Biochemist: The starting design is a 77-residue minibinder against a VOC domain-containing protein.

Target sequence: MITRFSGKEFEPPMDLKLELIMLPVSDVDRAKDFYAAAGFRVDLDKAVSQTWRAVHLTPPGSETSIMFGTGITAAVPGSVQGLYLIVSDIERAHAELVGRGVAVSEIFHDGGGVFYHGHEDGEVTHHAGGQERKPAPHPDRADYGSYATFSDPDGNGWVLQEVKERAPGR

Starting design: MAERLREIREVMRGMSPEEREAMLDRLLFAAEAPGQVEDPEGLDPLEQYAYDLVDPEDPRWFKIELVAIFVRVERAS

Modelled complex:
């Protein structure tokens, strides 16, 4: 295997770290209450006018944050999908979120294929050949193999995925 | 831009939590209504700096960056 630096002496590439994601919501207080109840830390809630307000929140243990408010984004409320949260124990994470009042899907695994995240309904369970999600965590609890989903009140969609040890390269 | 936001971050880092929030409030106010400041000489140097940086046609980006900087400084302190 040839590394990207084979045969040459270059400085390493600059790190790029995802810092902040804007989420489009239609009701800022409702969204704030949902994410705070789900266990996201409210870092700041600041309004400067009737047309601009920013609510900044961080999932527990994350360096990446979300922001929503008024005047923040022009995207359609609820239009963001495929936000992943990695958890070390999907059963505990599921139970904690359900206990906090979040409507989380049943835990599932993909029996043989790629899991698409763009739609909550049957479109979610897809890969070549029409594979579908199977109930319960992955039988071997394989990393990346167990999922659950939830949405905020506007429909922005989140995926929990179990990873105990990241794939090589970390 | 990046250099100027770095300068704001360093100033905030030297402040108490109360001073940082007060500074954030003043910078956000200056960015919200840059054309409404009747006496720019009444702005302190940092407020003047933000006043001069804001694109009055689109202040949204600068305000988002100010909030992000404030949160990062609060986490590090």
């Amino acid at each position: 295997m040839i590394t990207r630096f084979s045969g040459k002496e270059f400085e390493p590439p600059m790190d790029l770290k995802l810092e902040l994601i804007m989420l489009p919501v239609s009701d800022v207080d409702r969204a704030k209450d949902f994410y705070a109840a789900a266990g996201f830390r409210v870092d700041l809630d600041k309004a400067v006018s009737q047309t601009w307000r920013a609510v900044h929140l961080t999932p527990p243990g994350s360096e990446t944050s979300i922001m929503f408010g008024t005047g923040i984004t022009a995207a359609v409320p609820g239009s963001v999908q495929g936000l992943y949260l990695i958890v070390s124990d999907i059963e505990r994470a599921h139970a904690e979120l359900v206990g906090r009042g979040v409507a989380v899907s049943e835990i599932f695994h993909d029996g043989g294929g790629v899991f698409y995240h763009g739609h909550e309904d049957g479109e979610v369970t897809h890969h070549a050949g029409g594979q579908e999600r199977k109930p319960a965590p992955h039988p071997d609890r394989a990393d990346y193999g167990s999922y659950a989903t939830f949405s905020d009140p506007d429909g922005n969609g989140w995926v929990l995925q179990e990873v105990k040890e990241r794939a090589p390269g970390r | 831009m990046a250099e100027r936001l770095r300068e704001i971050r360093e100033v905030m880092r030297g402040m108490s939590p109360e001073e940082r929030e007060a500074m954030l409030d003043r910078l956000l106010f200056a960015a919200e209504a840059p054309g409404q400041v009747e006496d720019p000489e009444g702005l302190d140097p940092l407020e003047q700096y933000a006043y001069d940086l804001v694109d009055p046609e689109d202040p949204r980006w600068f305000k988002i960056e100010l909030v992000a900087i404030f949160v990062r400084v609060e986490r590090a302190s």

How does it sit?

Structural biologist: Two helices meet a largely β-strand surface. On binder helix 2, Glu21 and Asp25 form salt bridges with target Lys46, while Leu28 and Glu32 rest on target Val48. Helix 4 lays Ile64, Val67 and Phe70 across a hydrophobic patch of target Met22, Leu44, Trp52 and Met67, and its Arg72 and Arg75 reach polar groups. All structures here are predicted, and every outcome is calculated from their interfaces, not measured.

Biochemist: What happens with p.Leu24Tyr, p.Leu28Phe and p.Val67Leu in the binder?

Structural biologist: The set is predicted to be harmful. Leu24 grazes target Leu44 and Lys46, Leu28 meets Val48 and Trp52, and Val67 sits among Leu44, Trp52, His56 and Met67. The variant has no reliable placement. Three larger side chains may crowd the interface, but their effects cannot be separated.

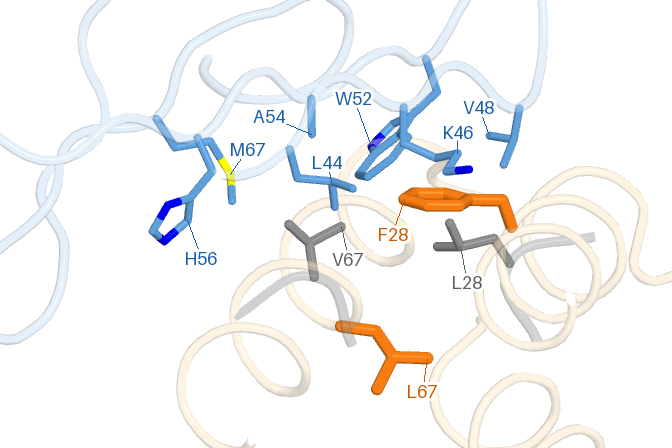
p.Val67Leu and p.Leu28Phe, overlaid on the earlier pose near target Leu44, Val48 and Trp52, with old side chains gray, new ones orange and target residues blue. Dashes in these pictures mark polar contacts in a single prediction; only those that persist from model to model count as bonds in the text.

Biochemist: And p.Phe70Gln?

Structural biologist: The modelled interface deteriorates. The helix 4 ring lies against target Leu44, and with glutamine the docking becomes uncertain. A polar amide is probably a poor cover for leucine.

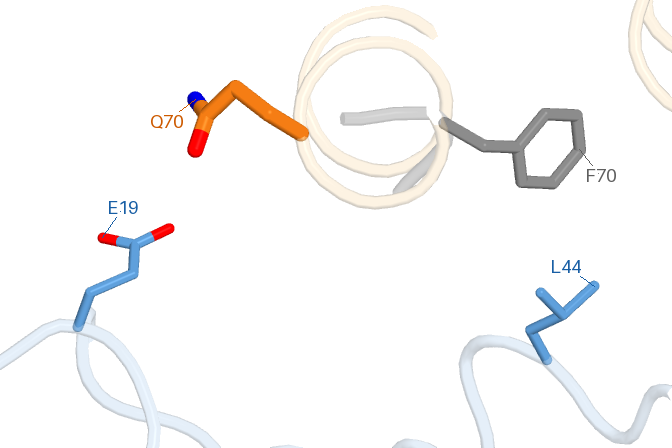
p.Phe70Gln, overlaid on the earlier pose near target Glu19 and Leu44.

Biochemist: What about p.Leu28Arg, p.Phe29Val and p.Arg75Thr?

Structural biologist: Together they are predicted to be harmful, and no clear binding mode emerges. Phe29 only brushes target Val48, but Arg75 pairs with target Asp43 and hydrogen-bonds to Thr58 and Ser65. Threonine is probably too short for that, and the charge at 28 could also hurt.

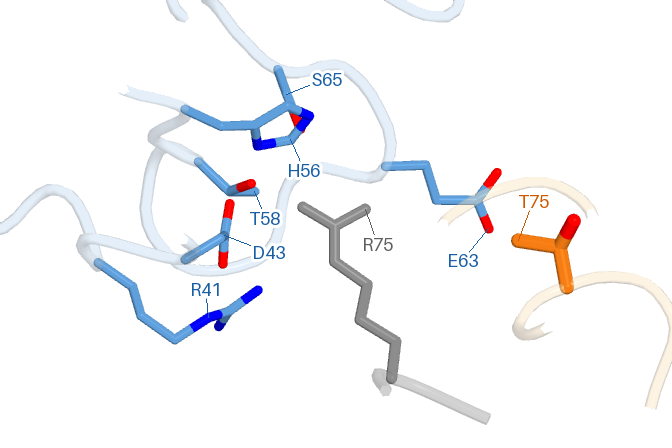
p.Arg75Thr, overlaid on the earlier pose near target Asp43, Thr58 and Ser65.

Biochemist: How do p.Glu32Ile and p.Arg75Lys fare?

Structural biologist: The modelled interface worsens, with no dependable pose. Isoleucine cannot make Glu32's hydrogen bond to target Ser49, and lysine keeps arginine's charge but has fewer hydrogen-bond donors. Either could matter.

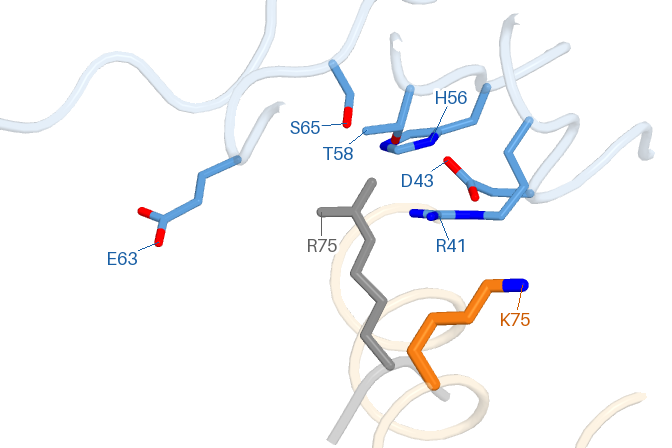
p.Arg75Lys near target Asp43, Thr58 and Ser65.

Biochemist: And p.Arg72Asn?

Structural biologist: That substitution is predicted to be harmless, though no gain, so the starting design remains the current lead. Arg72 forms a salt bridge with target Glu19 and a hydrogen bond to the Glu63 backbone, whereas asparagine just skims Glu19. Those bonds seem dispensable, perhaps because water competes for them.

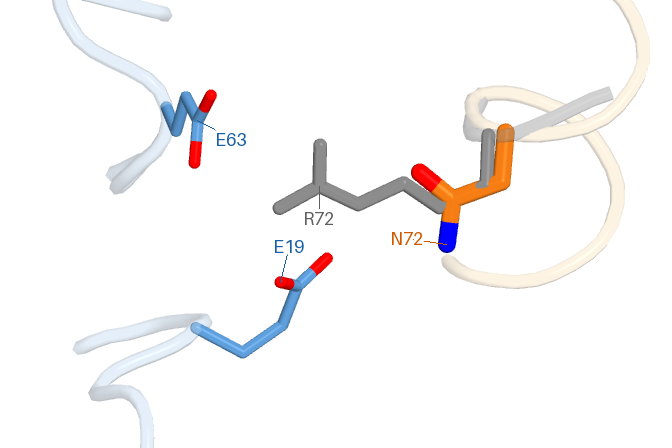
p.Arg72Asn near target Glu19 and Glu63.

Biochemist: What comes of p.Met15Leu, p.Val67Ile and p.Ile69Met?

Structural biologist: The modelled interface deteriorates, and the binder's position becomes doubtful. Met15, in a loop, and Ile69, on helix 4, have no lasting target contact, while Val67 is central. The cause could lie at the interface or in the binder's own packing.

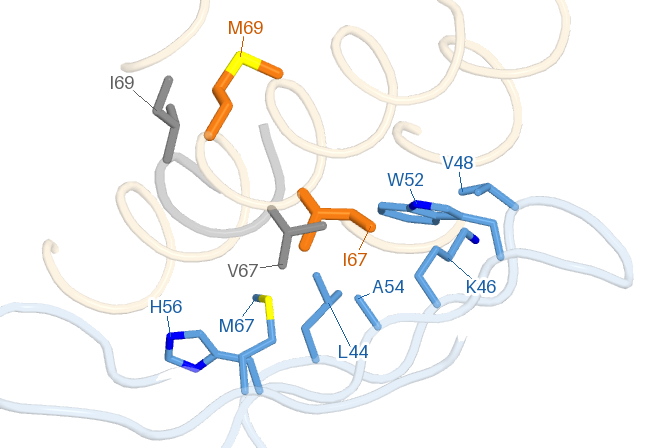
p.Val67Ile and p.Ile69Met, with target Leu44, Trp52, His56 and Met67.

Biochemist: What does p.Leu28Lys do alone?

Structural biologist: It is predicted to be harmful, leaving no trustworthy pose. Leucine suits target Val48 and Trp52, whereas lysine would bring a positive charge to that nonpolar surface, near target Lys46.

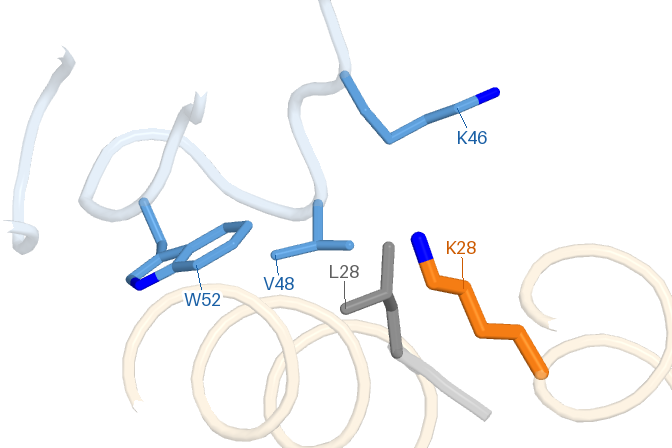
p.Leu28Lys, overlaid on the earlier pose near target Lys46, Val48 and Trp52.

Biochemist: Next come p.Arg60Phe, p.Lys63Gly and p.Ala68Val.

Structural biologist: The modelled interface improves, and this becomes the current lead. All three lie on helix 4. Arg60 rests on target Ile72, while Phe60 only grazes Gly71. Gly63 gives up most of lysine's contact with target Trp52, and Val68 lightly touches Glu19 as well as Leu20. Binder Glu32 shifts from Ser49 to Trp52. These contacts do not explain the gain, and no single substitution can be credited.

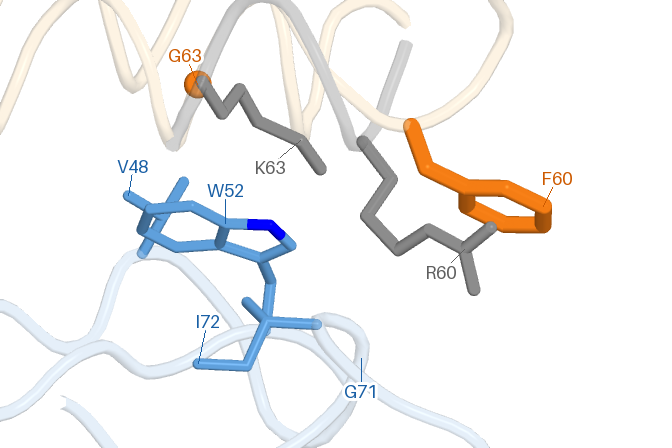
p.Arg60Phe and p.Lys63Gly near target Trp52, Gly71 and Ile72.

Biochemist: From there, what about p.Leu24Ile, p.Ala33Val and p.Val71Thr?

Structural biologist: They are predicted to be very harmful, with no convincing placement. Leu24 now lies against target Leu44 and Lys46, loop residue Ala33 brushes Val48, and Val71 contacts Asp43 and His56. All three replacements are β-branched, which can strain helices, but valine already is too, so at 71 the new hydroxyl is the suspect. None is tested alone.

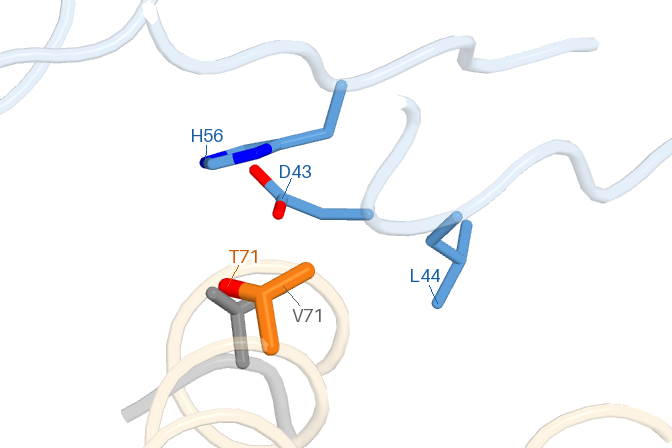
p.Val71Thr near target Asp43, Leu44 and His56.

Biochemist: And p.Leu24Lys, p.Leu28Phe and p.Val68Tyr?

Structural biologist: The modelled interface deteriorates sharply, and the docking is unresolved. Both leucines contact target Lys46, which might repel Lys24. The rings at 28 and 68 may be too bulky beside target Val48 and Leu20, respectively.

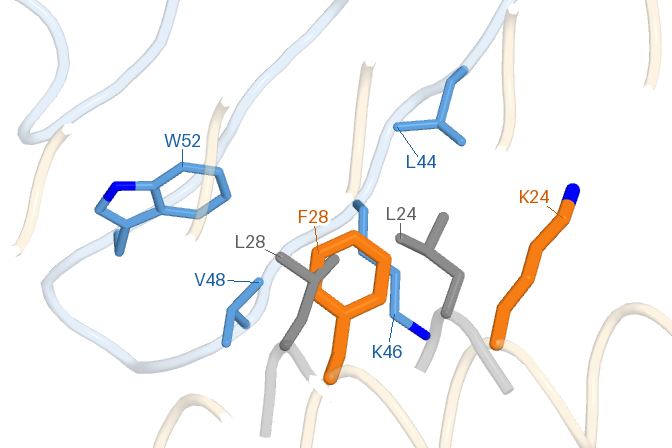
p.Leu28Phe and p.Leu24Lys near target Leu44, Lys46, Val48 and Trp52.

Biochemist: What of p.Ala30Ile, p.Tyr51Arg and p.Gly63Lys?

Structural biologist: This step is predicted to be neutral and is not kept. Positions 30 and 51, on helices 2 and 3, stay clear of the target. Lys63 regains target Trp52, binder Trp61 reaches Met22, and Glu32 returns from Trp52 to Ser49, but Ile64 loses Ile72. Gains and losses may cancel.

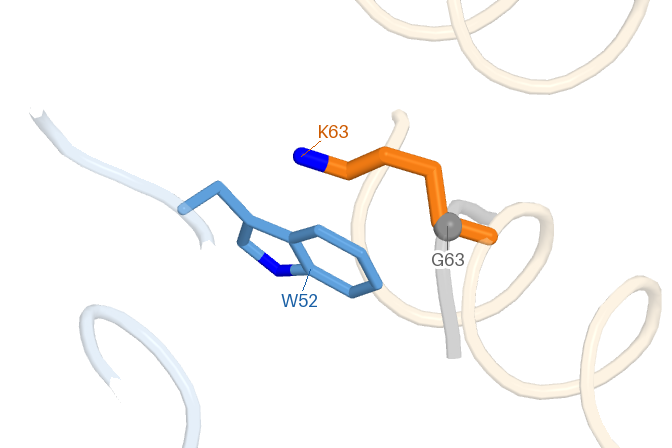
p.Gly63Lys beside target Trp52.

Biochemist: Suppose the set is p.Tyr51Arg, p.Gly63Lys and p.Val67Ile.

Structural biologist: The modelled interface is about unchanged, so the current lead stands. Lys63 and Ile67 both lean on target Trp52, and Phe60 reaches Met22, while Arg51 makes no steady contact. Meanwhile binder Leu24, Leu28 and Ile64 lose Lys46, Trp52 and Ile72, respectively.

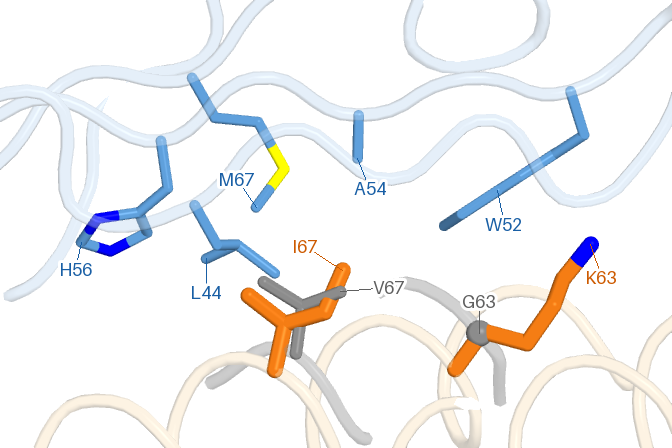
p.Val67Ile and p.Gly63Lys near target Leu44, Trp52, His56 and Met67.

Biochemist: And just p.Gly63Lys with p.Val67Ile?

Structural biologist: The pair is predicted to be helpful and enters the current lead. Lysine's long chain lies on target Trp52, and isoleucine's extra carbon reaches that ring while keeping Leu44, His56 and Met67. The same three contacts are lost elsewhere, but Glu32 recovers its hydrogen bond to Ser49. Only p.Tyr51Arg distinguishes the previous step, so it apparently cancels the benefit, perhaps through the binder's fold. Ile67 itself clearly can fit, despite the earlier setback alongside p.Met15Leu and p.Ile69Met.

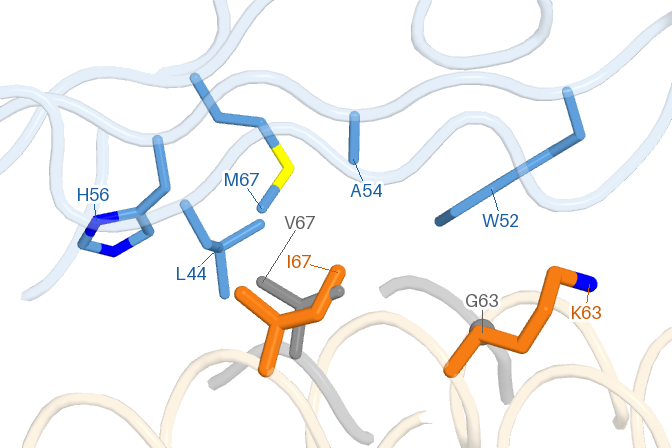
p.Val67Ile and p.Gly63Lys with target Leu44, Trp52, Ala54, His56 and Met67.

Biochemist: What follows from p.Leu28Tyr and p.Arg75Ala?

Structural biologist: A large deterioration of the modelled interface, with no settled pose. Tyrosine may crowd target Lys46 and Val48. Alanine cannot make Arg75's hydrogen bonds to Thr58, Ser65 and the Glu63 backbone, and removing a positive charge near target Arg41 does not rescue the pair.

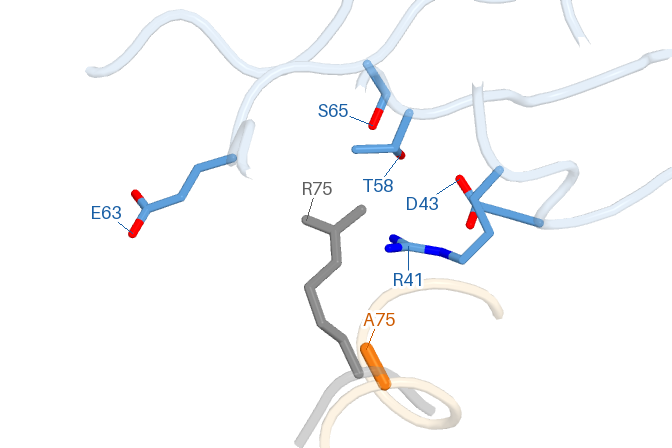
p.Arg75Ala near target Arg41, Thr58, Glu63 and Ser65.

Biochemist: And p.Pro59Arg?

Structural biologist: It is predicted to be very helpful, giving a new current lead. Neither residue makes steady contact with the target, though neighbouring Phe60 moves from target Trp52 to Met22. The effect is presumably indirect: replacing a rigid proline near the start of helix 4 may let the helix seat better.

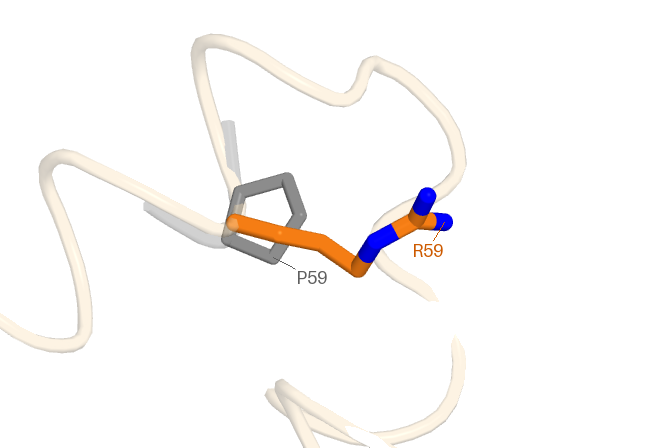
p.Pro59Arg, with no target residue close enough to draw.

Biochemist: How about p.Leu28Asp and p.Ile67Trp?

Structural biologist: The modelled interface deteriorates severely, and no pose is credible. Aspartate might attract target Lys46 but offers Val48 little nonpolar surface. Tryptophan probably overfills the space between target Leu44, Trp52, His56 and Met67.

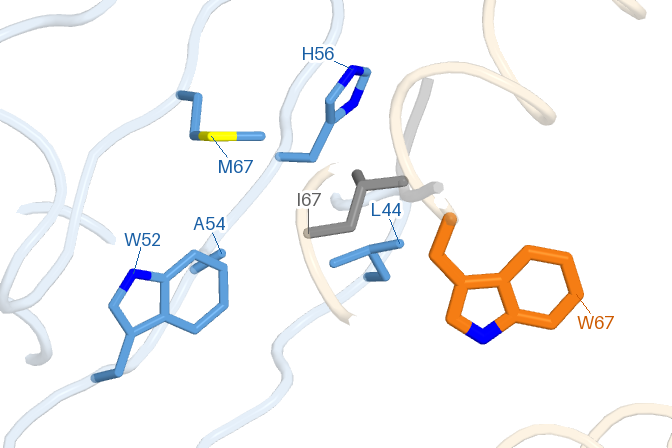
p.Ile67Trp, overlaid on the earlier pose near target Leu44, Trp52, His56 and Met67.

Biochemist: And p.Phe60Trp, p.Trp61Phe and p.Arg72Ile?

Structural biologist: The combination is predicted to be very harmful. Trp60 keeps target Met22 and trades nonpolar contact with Ile72 for a backbone hydrogen bond. Phe61 loses Met22, and Ile72 of the binder cannot form the salt bridge to Glu19. Binder Ile64 also leaves Trp52 and Arg75 leaves Ser65, despite a few new contacts elsewhere. Since asparagine was tolerated at 72, the salt bridge alone is an unlikely explanation, and the ring swaps may contribute.

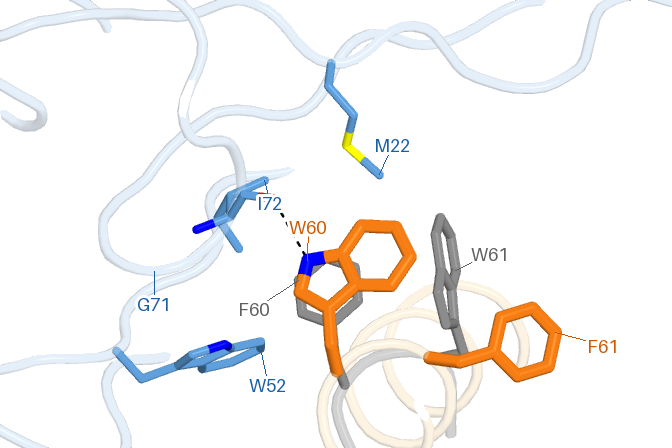
p.Phe60Trp and p.Trp61Phe near target Met22, Trp52, Gly71 and Ile72.

Biochemist: Which design comes out best overall?

Structural biologist: The one carrying p.Pro59Arg, p.Arg60Phe, p.Val67Ile and p.Ala68Val, with Lys63 restored. Its interface is confidently predicted and far better than the starting one.

Final design: MAERLREIREVMRGMSPEEREAMLDRLLFAAEAPGQVEDPEGLDPLEQYAYDLVDPEDRFWFKIELIVIFVRVERAS

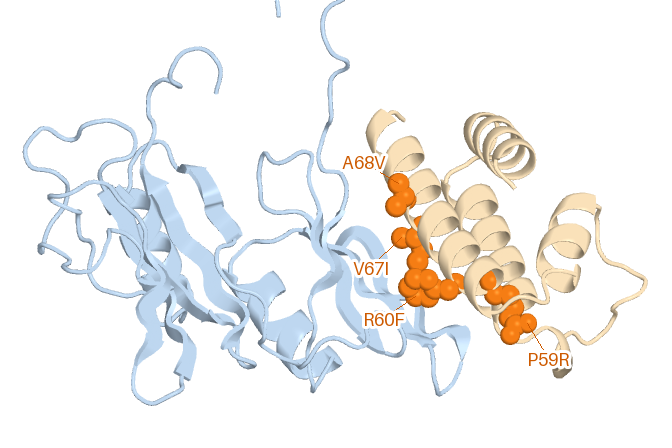
The final complex, with the target pale blue, the binder pale orange and side chains that differ from the start as orange spheres.

Biochemist: So what does this target want from a binder?

Structural biologist: The predictions favor close nonpolar cover of target Met22, Leu44, Trp52 and Met67. Binder Ile64 and Ile67 supply medium-sized aliphatic chains, flanked by aromatic Phe60, Trp61 and Phe70, with Lys63 along Trp52 and Val71 against His56. On helix 2, Leu28 covers target Val48, acidic Glu21 and Asp25 face Lys46, and Glu32 hydrogen-bonds to Ser49. Arg75 appears worth keeping for its hydrogen bonds, though it is never changed alone, whereas position 72 tolerates asparagine. Away from the contacts, the models prefer arginine to proline at 59 and tyrosine to arginine at 51. They disfavor lysine at 28 and glutamine at 70 and, on the weaker evidence of combined substitutions, other charges at 28 or large rings at 28 and 67.